# Nanobody mutations at the interface with CcmA

The target was the cell shape determination protein CcmA from Spirochaetales, possibly a single domain of it. The site comprised a face of β-strands bearing both hydrophobic and basic side chains, together with the adjoining N-terminal segment. The binder was a 125-residue nanobody, numbered here sequentially along its chain. All structures and outcomes described are computed predictions, not experimental measurements.

Target sequence: MYEIKDSKPFDTDEEDFDTVMASDISFTGNIRFSKPFMIKGKMNGTIEASSDLLIDTNAEVNADISTERVLVRGKVVGNIKGKKLVYVASTGSVIGDISSAQVVLEPGSVFSGKCSMSGM

Starting nanobody: QVQLQESGGGLVQAGGSLRLSCAASGRTFFIITMGWFRKAPGKEREFVAAINWISGGTYYADSVKGRFAFSRDNAKNTVYLQMNSLKPEDTAVYYCVATDDYYRDVSPEENYDYWGQGTQVTVSS

Backbone model:
Amino acid sequence: MYEIKDSKPFDTDEEDFDTVMASDISFTGNIRFSKPFMIKGKMNGTIEASSDLLIDTNAEVNADISTERVLVRGKVVGNIKGKKLVYVASTGSVIGDISSAQVVLEPGSVFSGKCSMSGM
Amino acid sequence: QVQLQESGGGLVQAGGSLRLSCAASGRTFFIITMGWFRKAPGKEREFVAAINWISGGTYYADSVKGRFAFSRDNAKNTVYLQMNSLKPEDTAVYYCVATDDYYRDVSPEENYDYWGQGTQVTVSS
Repeated sequence: MYEIKDSKPFDTDEEDFDTVMASDISFTGNIRFSKPFMIKGKMNGTIEASSDLLIDTNAEVNADISTERVLVRGKVVGNIKGKKLVYVASTGSVIGDISSAQVVLEPGSVFSGKCSMSGM
Repeated sequence: QVQLQESGGGLVQAGGSLRLSCAASGRTFFIITMGWFRKAPGKEREFVAAINWISGGTYYADSVKGRFAFSRDNAKNTVYLQMNSLKPEDTAVYYCVATDDYYRDVSPEENYDYWGQGTQVTVSS
């Protein structure tokens, strides 16, 4: 018999992402992508995309981000524009401004900055 | 495109158990919510259960709370619905559903863009 509720966080499969920046990578520069991208390492600079971005639990991102949807499980310092969605999970931390059609801040998340949502 | 495939349906006596499986394929990353609806003959399709894929939070219709439970194998992209203490009124076609949008209320069927083909569950008395 399985447990009534799953006490483990749901694992995001790396196979669901076209590109994974491994945890031992430290990159500085501009990244553009049009397919799902996962960051596990350190990123400094800018991120511009027309797809989904996952910032994994141990990732450290010091960047301005413009993308379709972003899931923040790790740390972001910079401004985030997520056209459809910015989702800050319970482990996530954002210092900077968020602009999105929808913003979700789970209990336990950290957010410091201004939040703008369209249709509000 | 997300494609959902159910399995695990069948015939069981009242008081028995079944485990439904739903495997997601295609571009399934960043799914927000997965769930189950059911359609019994002569009744409207109804919400059964849902899980927020990111947080792990679960939601159940009152008619199944305490009897049905979501679980996940350590394998990815598959969820299970454990159905215990089954009753004849649980007889229905069960549909796996998913959405990549966020909705606070998970029960409206119109919130789900992806639907499986359904699996029949029959509970005999």

Each step mutated the current lead, initially this starting nanobody, and was compared with it. Mutated residues always belong to the binder, and their contact partners to the target.

## The CDR1 and CDR3 loops

The first step put tyrosine in place of Phe29, tryptophan in place of Phe30, valine in place of Ile32 and leucine in place of Tyr102. Phe29 had rested against target Asp16, Phe17, Pro36 and Asp52, and Phe30 against Asp52, Arg69, Val70 and Leu71. Ile32 had grazed Leu85 and Tyr87, while Tyr102 had covered Tyr87, Gln102 and Val104. With these mutations, the binder was predicted to bind far less avidly. The model could not place it reliably, perhaps because several aromatic contacts changed at once.

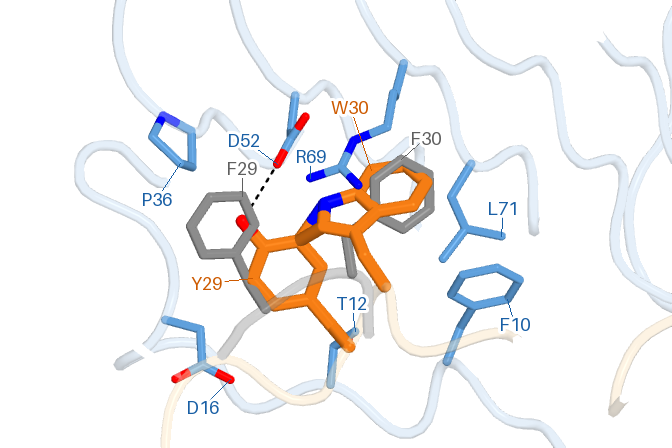
Tyr29 and Trp30 near target Asp16, Pro36, Asp52, Arg69 and Leu71, with old side chains gray, new ones orange and target residues blue. These views use one predicted model apiece and draw its polar contacts as dashes; the description keeps to bonds found in a majority of the models.

Next came glutamate in place of Asp101, which had formed a salt bridge with target Lys84, and lysine in place of Tyr102. Predicted binding dropped sharply, and no dependable pose emerged. Since glutamate kept the charge, exchanging a ring for a cation beside target Val104 seemed the likelier cause.

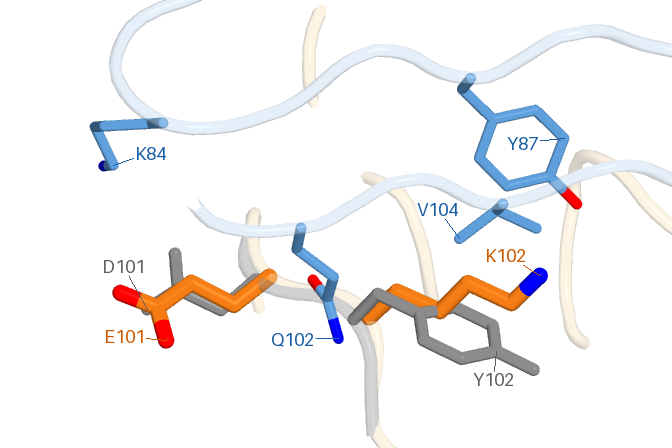
Glu101 and Lys102, overlaid on the earlier pose, near target Lys84, Tyr87, Gln102 and Val104.

The third step placed aspartate at Phe29 and histidine at Tyr102, the rings lying against target Pro36 and Val104, respectively. The computed affinity fell steeply, leaving the pose unresolved. A carboxylate would probably be unwelcome between target Asp16 and Asp52.

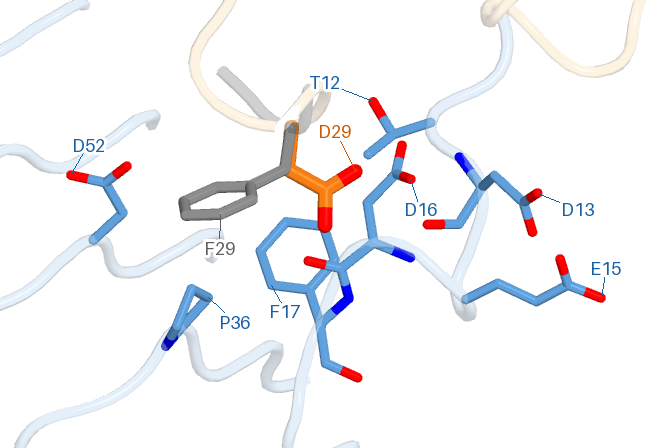
Asp29, overlaid on the earlier pose, near target Asp16, Phe17, Pro36 and Asp52.

Leucine in place of Phe29 was then paired with tyrosine in place of Ser55, which had only brushed target Tyr87 and Glu106. The resulting binder was expected to bind much less avidly, and its position was uncertain. Leucine may have filled the phenylalanine's space poorly, or tyrosine may have crowded its neighbors.

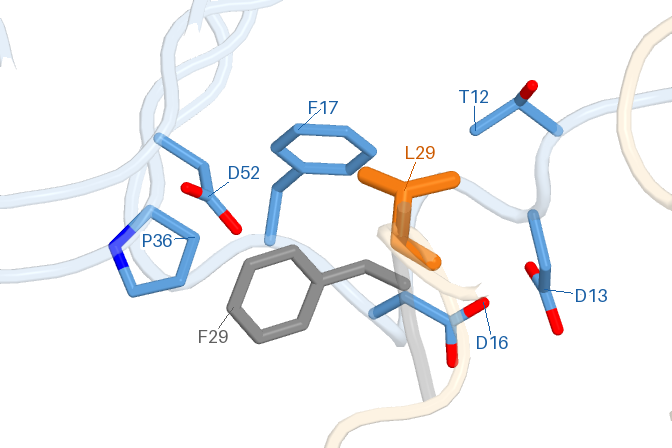
Leu29, overlaid on the earlier pose, near target Asp16, Phe17, Pro36 and Asp52.

## Contacts along the strand face and around Phe10

Methionine in place of Ile54, which had leaned on target Leu71 and Tyr87, accompanied glutamine in place of Asp101, the partner of target Lys84. Modelled binding dropped markedly, without a credible pose. Flexible methionine may have fitted less snugly than branched isoleucine, although the mutations were not separated.

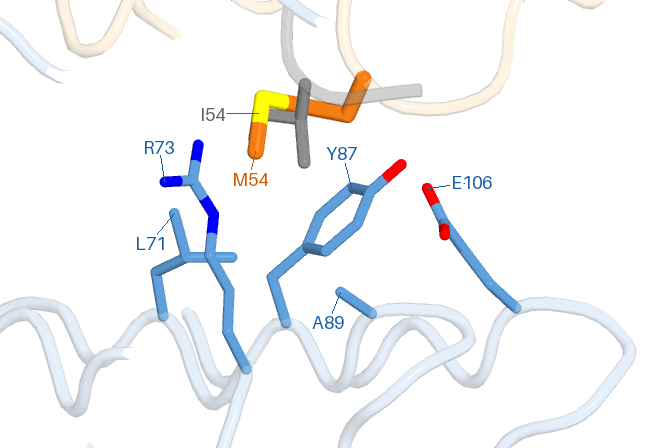
Met54 near target Leu71, Arg73, Tyr87 and Glu106.

The sixth step introduced proline in place of Asn52, hydrogen-bonded to target Tyr87, and leucine in place of the lightly engaged Ser55. Predicted affinity fell greatly, and the complex was poorly defined. Proline could not have reproduced that side-chain bond and may have distorted CDR2.

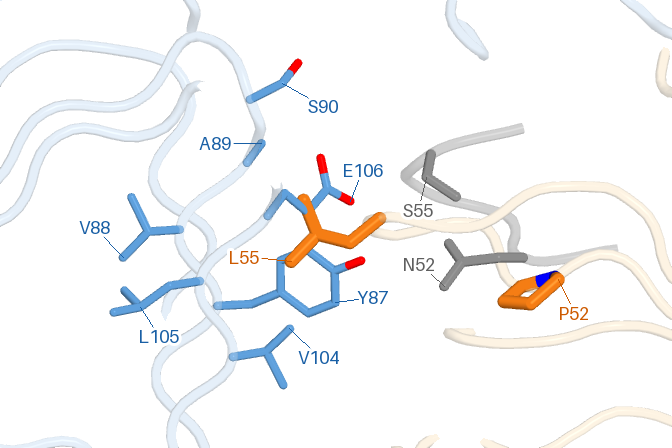
Pro52 and Leu55, overlaid on the earlier pose, near target Tyr87, Ala89 and Glu106.

Phenylalanine in place of Ile51 was combined with asparagine in place of Gly56. Ile51 had pressed against target Phe10, which Gly56 scarcely reached. This variant was predicted to bind far more weakly, and no trustworthy arrangement was found. Both side chains grew, possibly leaving too little room for the target's ring.

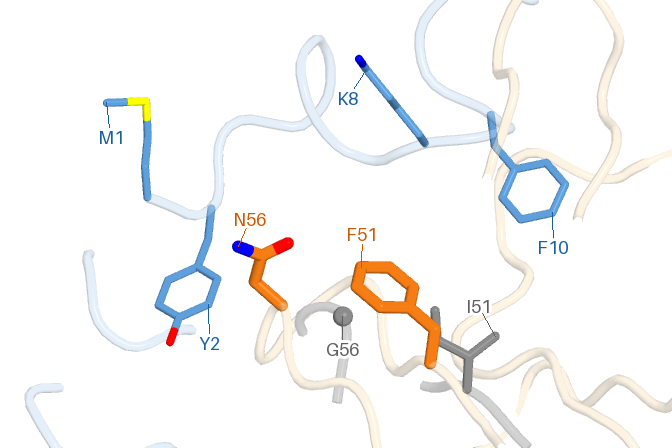
Phe51 and Asn56 near target Lys8 and Phe10.

In CDR1, valine took the place of Thr28, hydrogen-bonded to target Asp16, and asparagine that of Phe30, which had lain on Leu71 and bonded to Arg69 through its backbone. Computed binding dropped heavily, with no settled pose. The loss of a hydroxyl, of a broad hydrophobic surface, or of both could account for this.

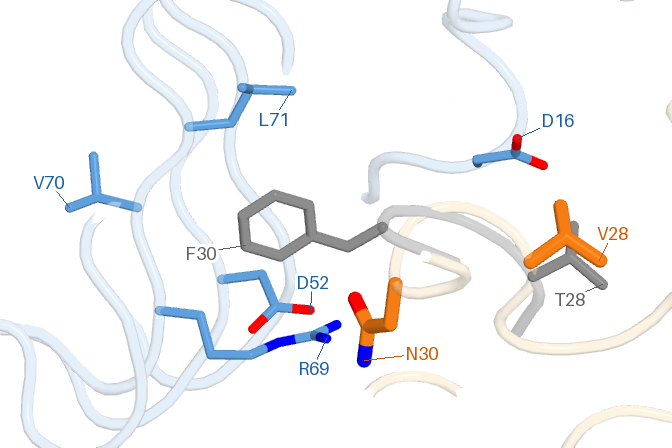
Val28 and Asn30, overlaid on the earlier pose, near target Asp16, Asp52, Arg69 and Leu71.

The ninth step put tyrosine in place of both Thr28 and Ile54, histidine in place of Phe29 and tryptophan in place of Phe30. The old residues had spanned the site from target Asp16 and Pro36 to Leu71 and Tyr87. Expected affinity fell sharply, and the binder could not be placed with confidence. The added bulk may have been excessive. The starting nanobody remained the current lead.

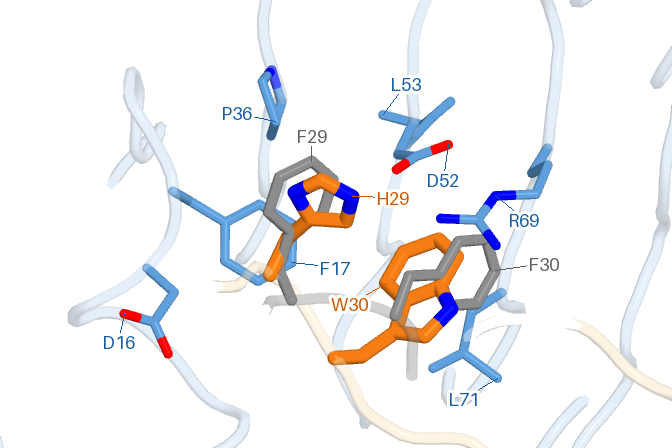
His29 and Trp30 near target Phe17, Pro36, Asp52, Arg69 and Leu71.

## CDR2 and its neighboring loops

Threonine in place of Trp53, which had lain against target Phe10, was paired with glutamate in place of Thr58, which had no persistent partner. With these mutations, the binder was predicted to bind far more avidly, and both were carried forward. Thr53 still touched Phe10 and added a hydrogen bond between their backbones. Glu58 paired likewise with target Lys5, lay against Lys5 and Ser7, and hydrogen-bonded to Ser7. Removing the bulky indole may have let the target's N-terminal segment lie along CDR2 like an extra strand, though neither mutation was tested alone.

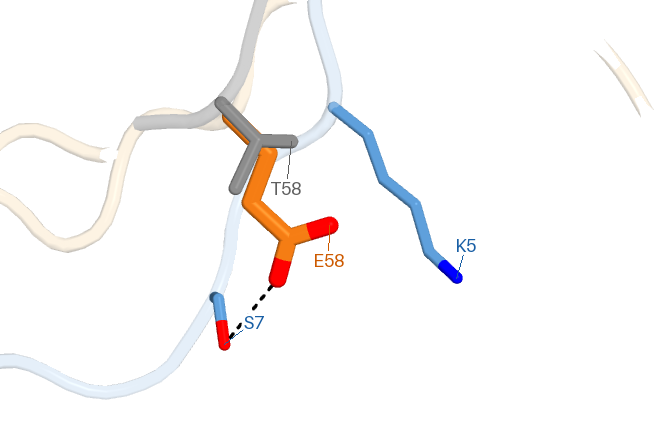
Glu58 beside target Lys5 and Ser7.

Proline then replaced Thr53, and aspartate replaced Gly56, whose backbones had bonded to those of target Phe10 and Ser7, respectively. Predicted binding dropped steeply. Neither new residue kept a lasting contact, the pose shifted, and binder Ile51 lost target Phe10. Proline lacks an amide hydrogen and aspartate is less conformationally free than glycine, so either could have disrupted the backbone pairing.

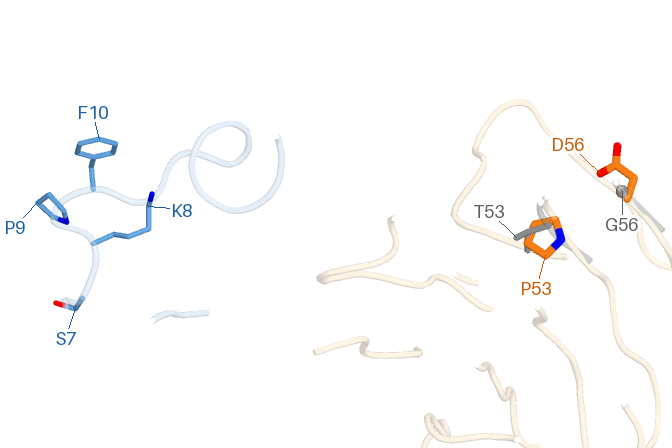
Pro53 and Asp56 near target Ser7, Lys8, Pro9 and Phe10.

The twelfth step put glutamate in place of Ile54, tyrosine in place of Asp100, histidine in place of Tyr102 and glycine in place of Ser107. Ile54 had contacted target Leu71 and Tyr87, and Asp100 had bonded through its backbone to Arg69. Tyr102 had covered Tyr87, Gln102 and Val104, and Ser107 had touched Tyr2. Modelled affinity fell greatly, with no reliable pose. A charge against hydrophobic Leu71 was one plausible cause.

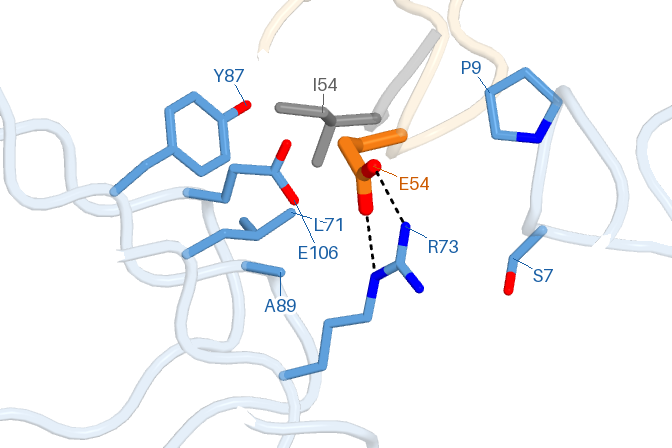
Glu54 near target Leu71, Arg73, Tyr87 and Glu106.

Lysine in place of Gly57 came with aspartate in place of Arg104, residues that had only skimmed target Lys5 and Tyr2, respectively. This binder was predicted to bind more avidly, and it became the current lead. Lys57 lay along target Ile4 and formed a salt bridge with Asp6, whereas Asp104 stayed marginal. The lysine offered the more direct explanation, but its effect was not isolated.

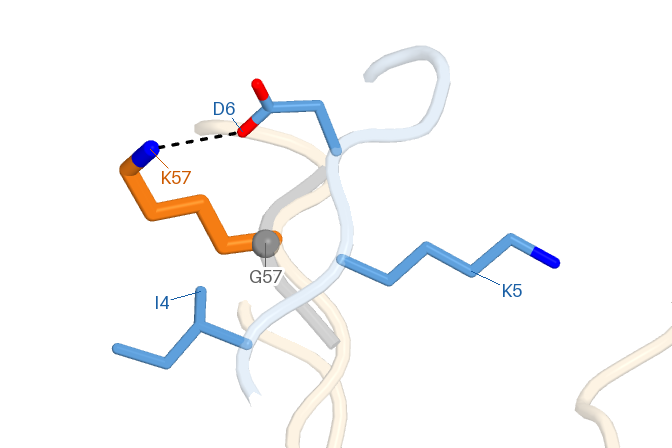
Lys57 beside target Ile4, Lys5 and Asp6.

Valine in place of Tyr59, which had covered target Tyr2 and Ile4, was tried with phenylalanine in place of Val106, which had touched Tyr2 and bonded to it through its backbone. Computed binding dropped. Val59 no longer reached Ile4, Phe106 made no stable contact, and binder Asp105 lost its hydrogen bond to Tyr2. The hold on the target's N-terminus had probably loosened.

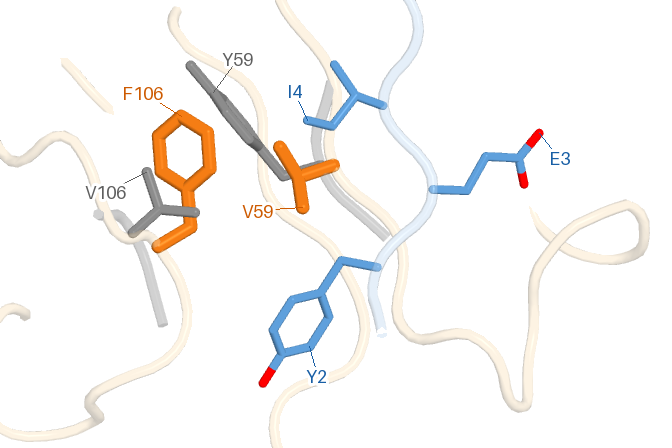
Val59 and Phe106 near target Tyr2, Glu3 and Ile4.

Threonine next replaced Asn52, the hydrogen-bond partner of target Tyr87, and arginine replaced Ser55, which had grazed Ser7, Pro9, Tyr87 and Glu106. Predicted affinity fell sharply, and the pose was indeterminate. Like tyrosine and leucine earlier, arginine may have been too large here, although position 55 never changed alone.

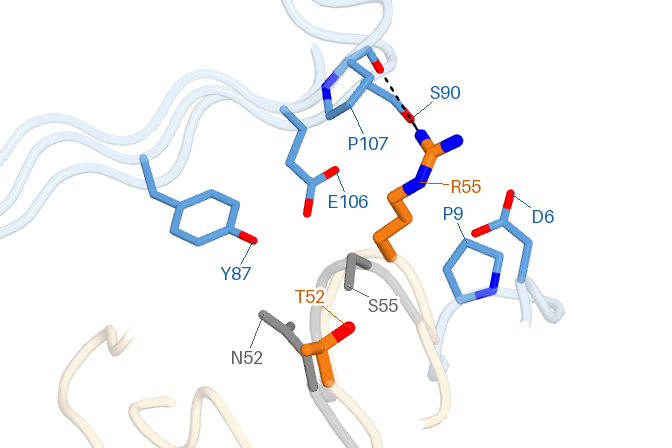
Thr52 and Arg55 near target Pro9, Tyr87 and Glu106.

Serine in place of Asn52, bonded to target Tyr87, was then coupled with isoleucine in place of Thr53, paired with Phe10. The binder was predicted to bind less avidly as a result. Ser52 had no steady partner, Ile53 merely brushed target Arg73, and binder Gly56 lost its backbone bond to Ser7. Serine was perhaps too short to reach Tyr87, and CDR2 appeared to have slipped out of register.

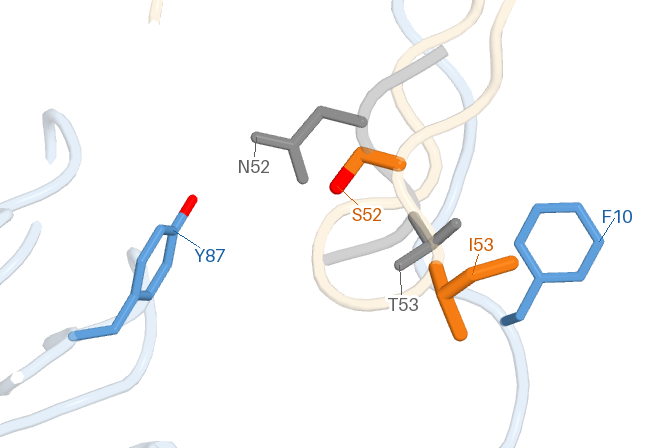
Ser52 and Ile53 near target Phe10 and Tyr87.

## The CDR3 edge at target Arg69 and Lys84

Leucine was put in place of Ile31, Asp100 and Asp101, and alanine in place of Thr99. Ile31 and Thr99 had no lasting partners, Asp100 had bonded through its backbone to target Arg69, and Asp101 had formed the salt bridge with Lys84. Predicted binding rose, and all four mutations were kept. Leu100 retained the backbone bond and also lay against Arg69, Leu101 rested on Lys84, and Leu31 and Ala99 stayed out of contact. Elsewhere, binder Phe29 gained target Leu53 and Ile32 settled on Leu85, while Tyr102 lost its packing against target Tyr87 and Gln102. The leucines probably exploited the aliphatic stems of the basic side chains. The salt bridge was thus dispensable in this combination.

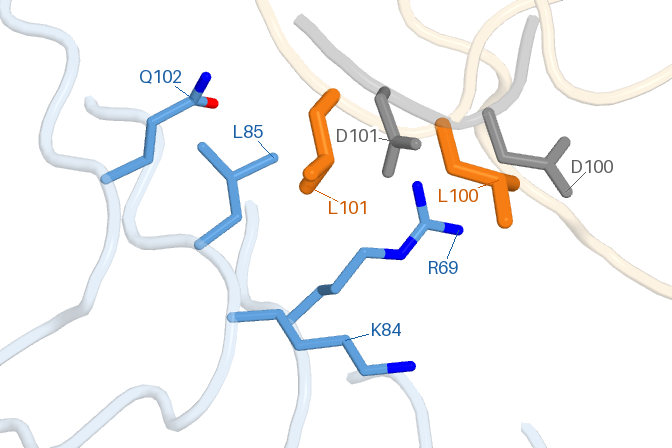
Leu100 and Leu101 near target Arg69, Lys84, Leu85 and Gln102.

## What the target favored

This last variant was the best overall, with a confidently modelled interface and predicted binding far stronger than at the start. It carried Leu31, Thr53, Lys57, Glu58, Ala99, Leu100, Leu101 and Asp104.

Final nanobody: QVQLQESGGGLVQAGGSLRLSCAASGRTFFLITMGWFRKAPGKEREFVAAINTISGKEYYADSVKGRFAFSRDNAKNTVYLQMNSLKPEDTAVYYCVAALLYYDDVSPEENYDYWGQGTQVTVSS

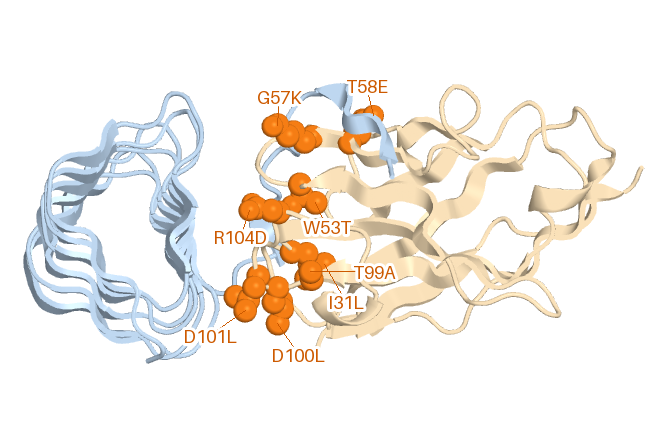
The final complex, with the target pale blue, the binder pale orange and side chains that differ from the start as orange spheres.

On the strand face, the predictions favored hydrophobic binder residues: Phe29 against target Phe17 and Pro36, Phe30 and Ile54 against Leu71, and Tyr102 against Val104. They also favored leucines at binder positions 100 and 101, along target Arg69 and Lys84, and the hydrogen bond from binder Asn52 to target Tyr87.

Along the N-terminal segment, they favored backbone pairing through binder Thr53, Gly56 and Glu58, with Ile51 against target Phe10 and Tyr59 and Val106 against target Tyr2. Binder Lys57 accompanied a predicted gain, although its salt bridge was not among the final contacts.

The predictions disfavored replacing the rings at binder positions 29, 30 and 102, exchanging Asn52 or Ile54, enlarging Ser55 or Gly56, and placing proline in CDR2. Because every step combined mutations, these preferences remain inferences about individual positions.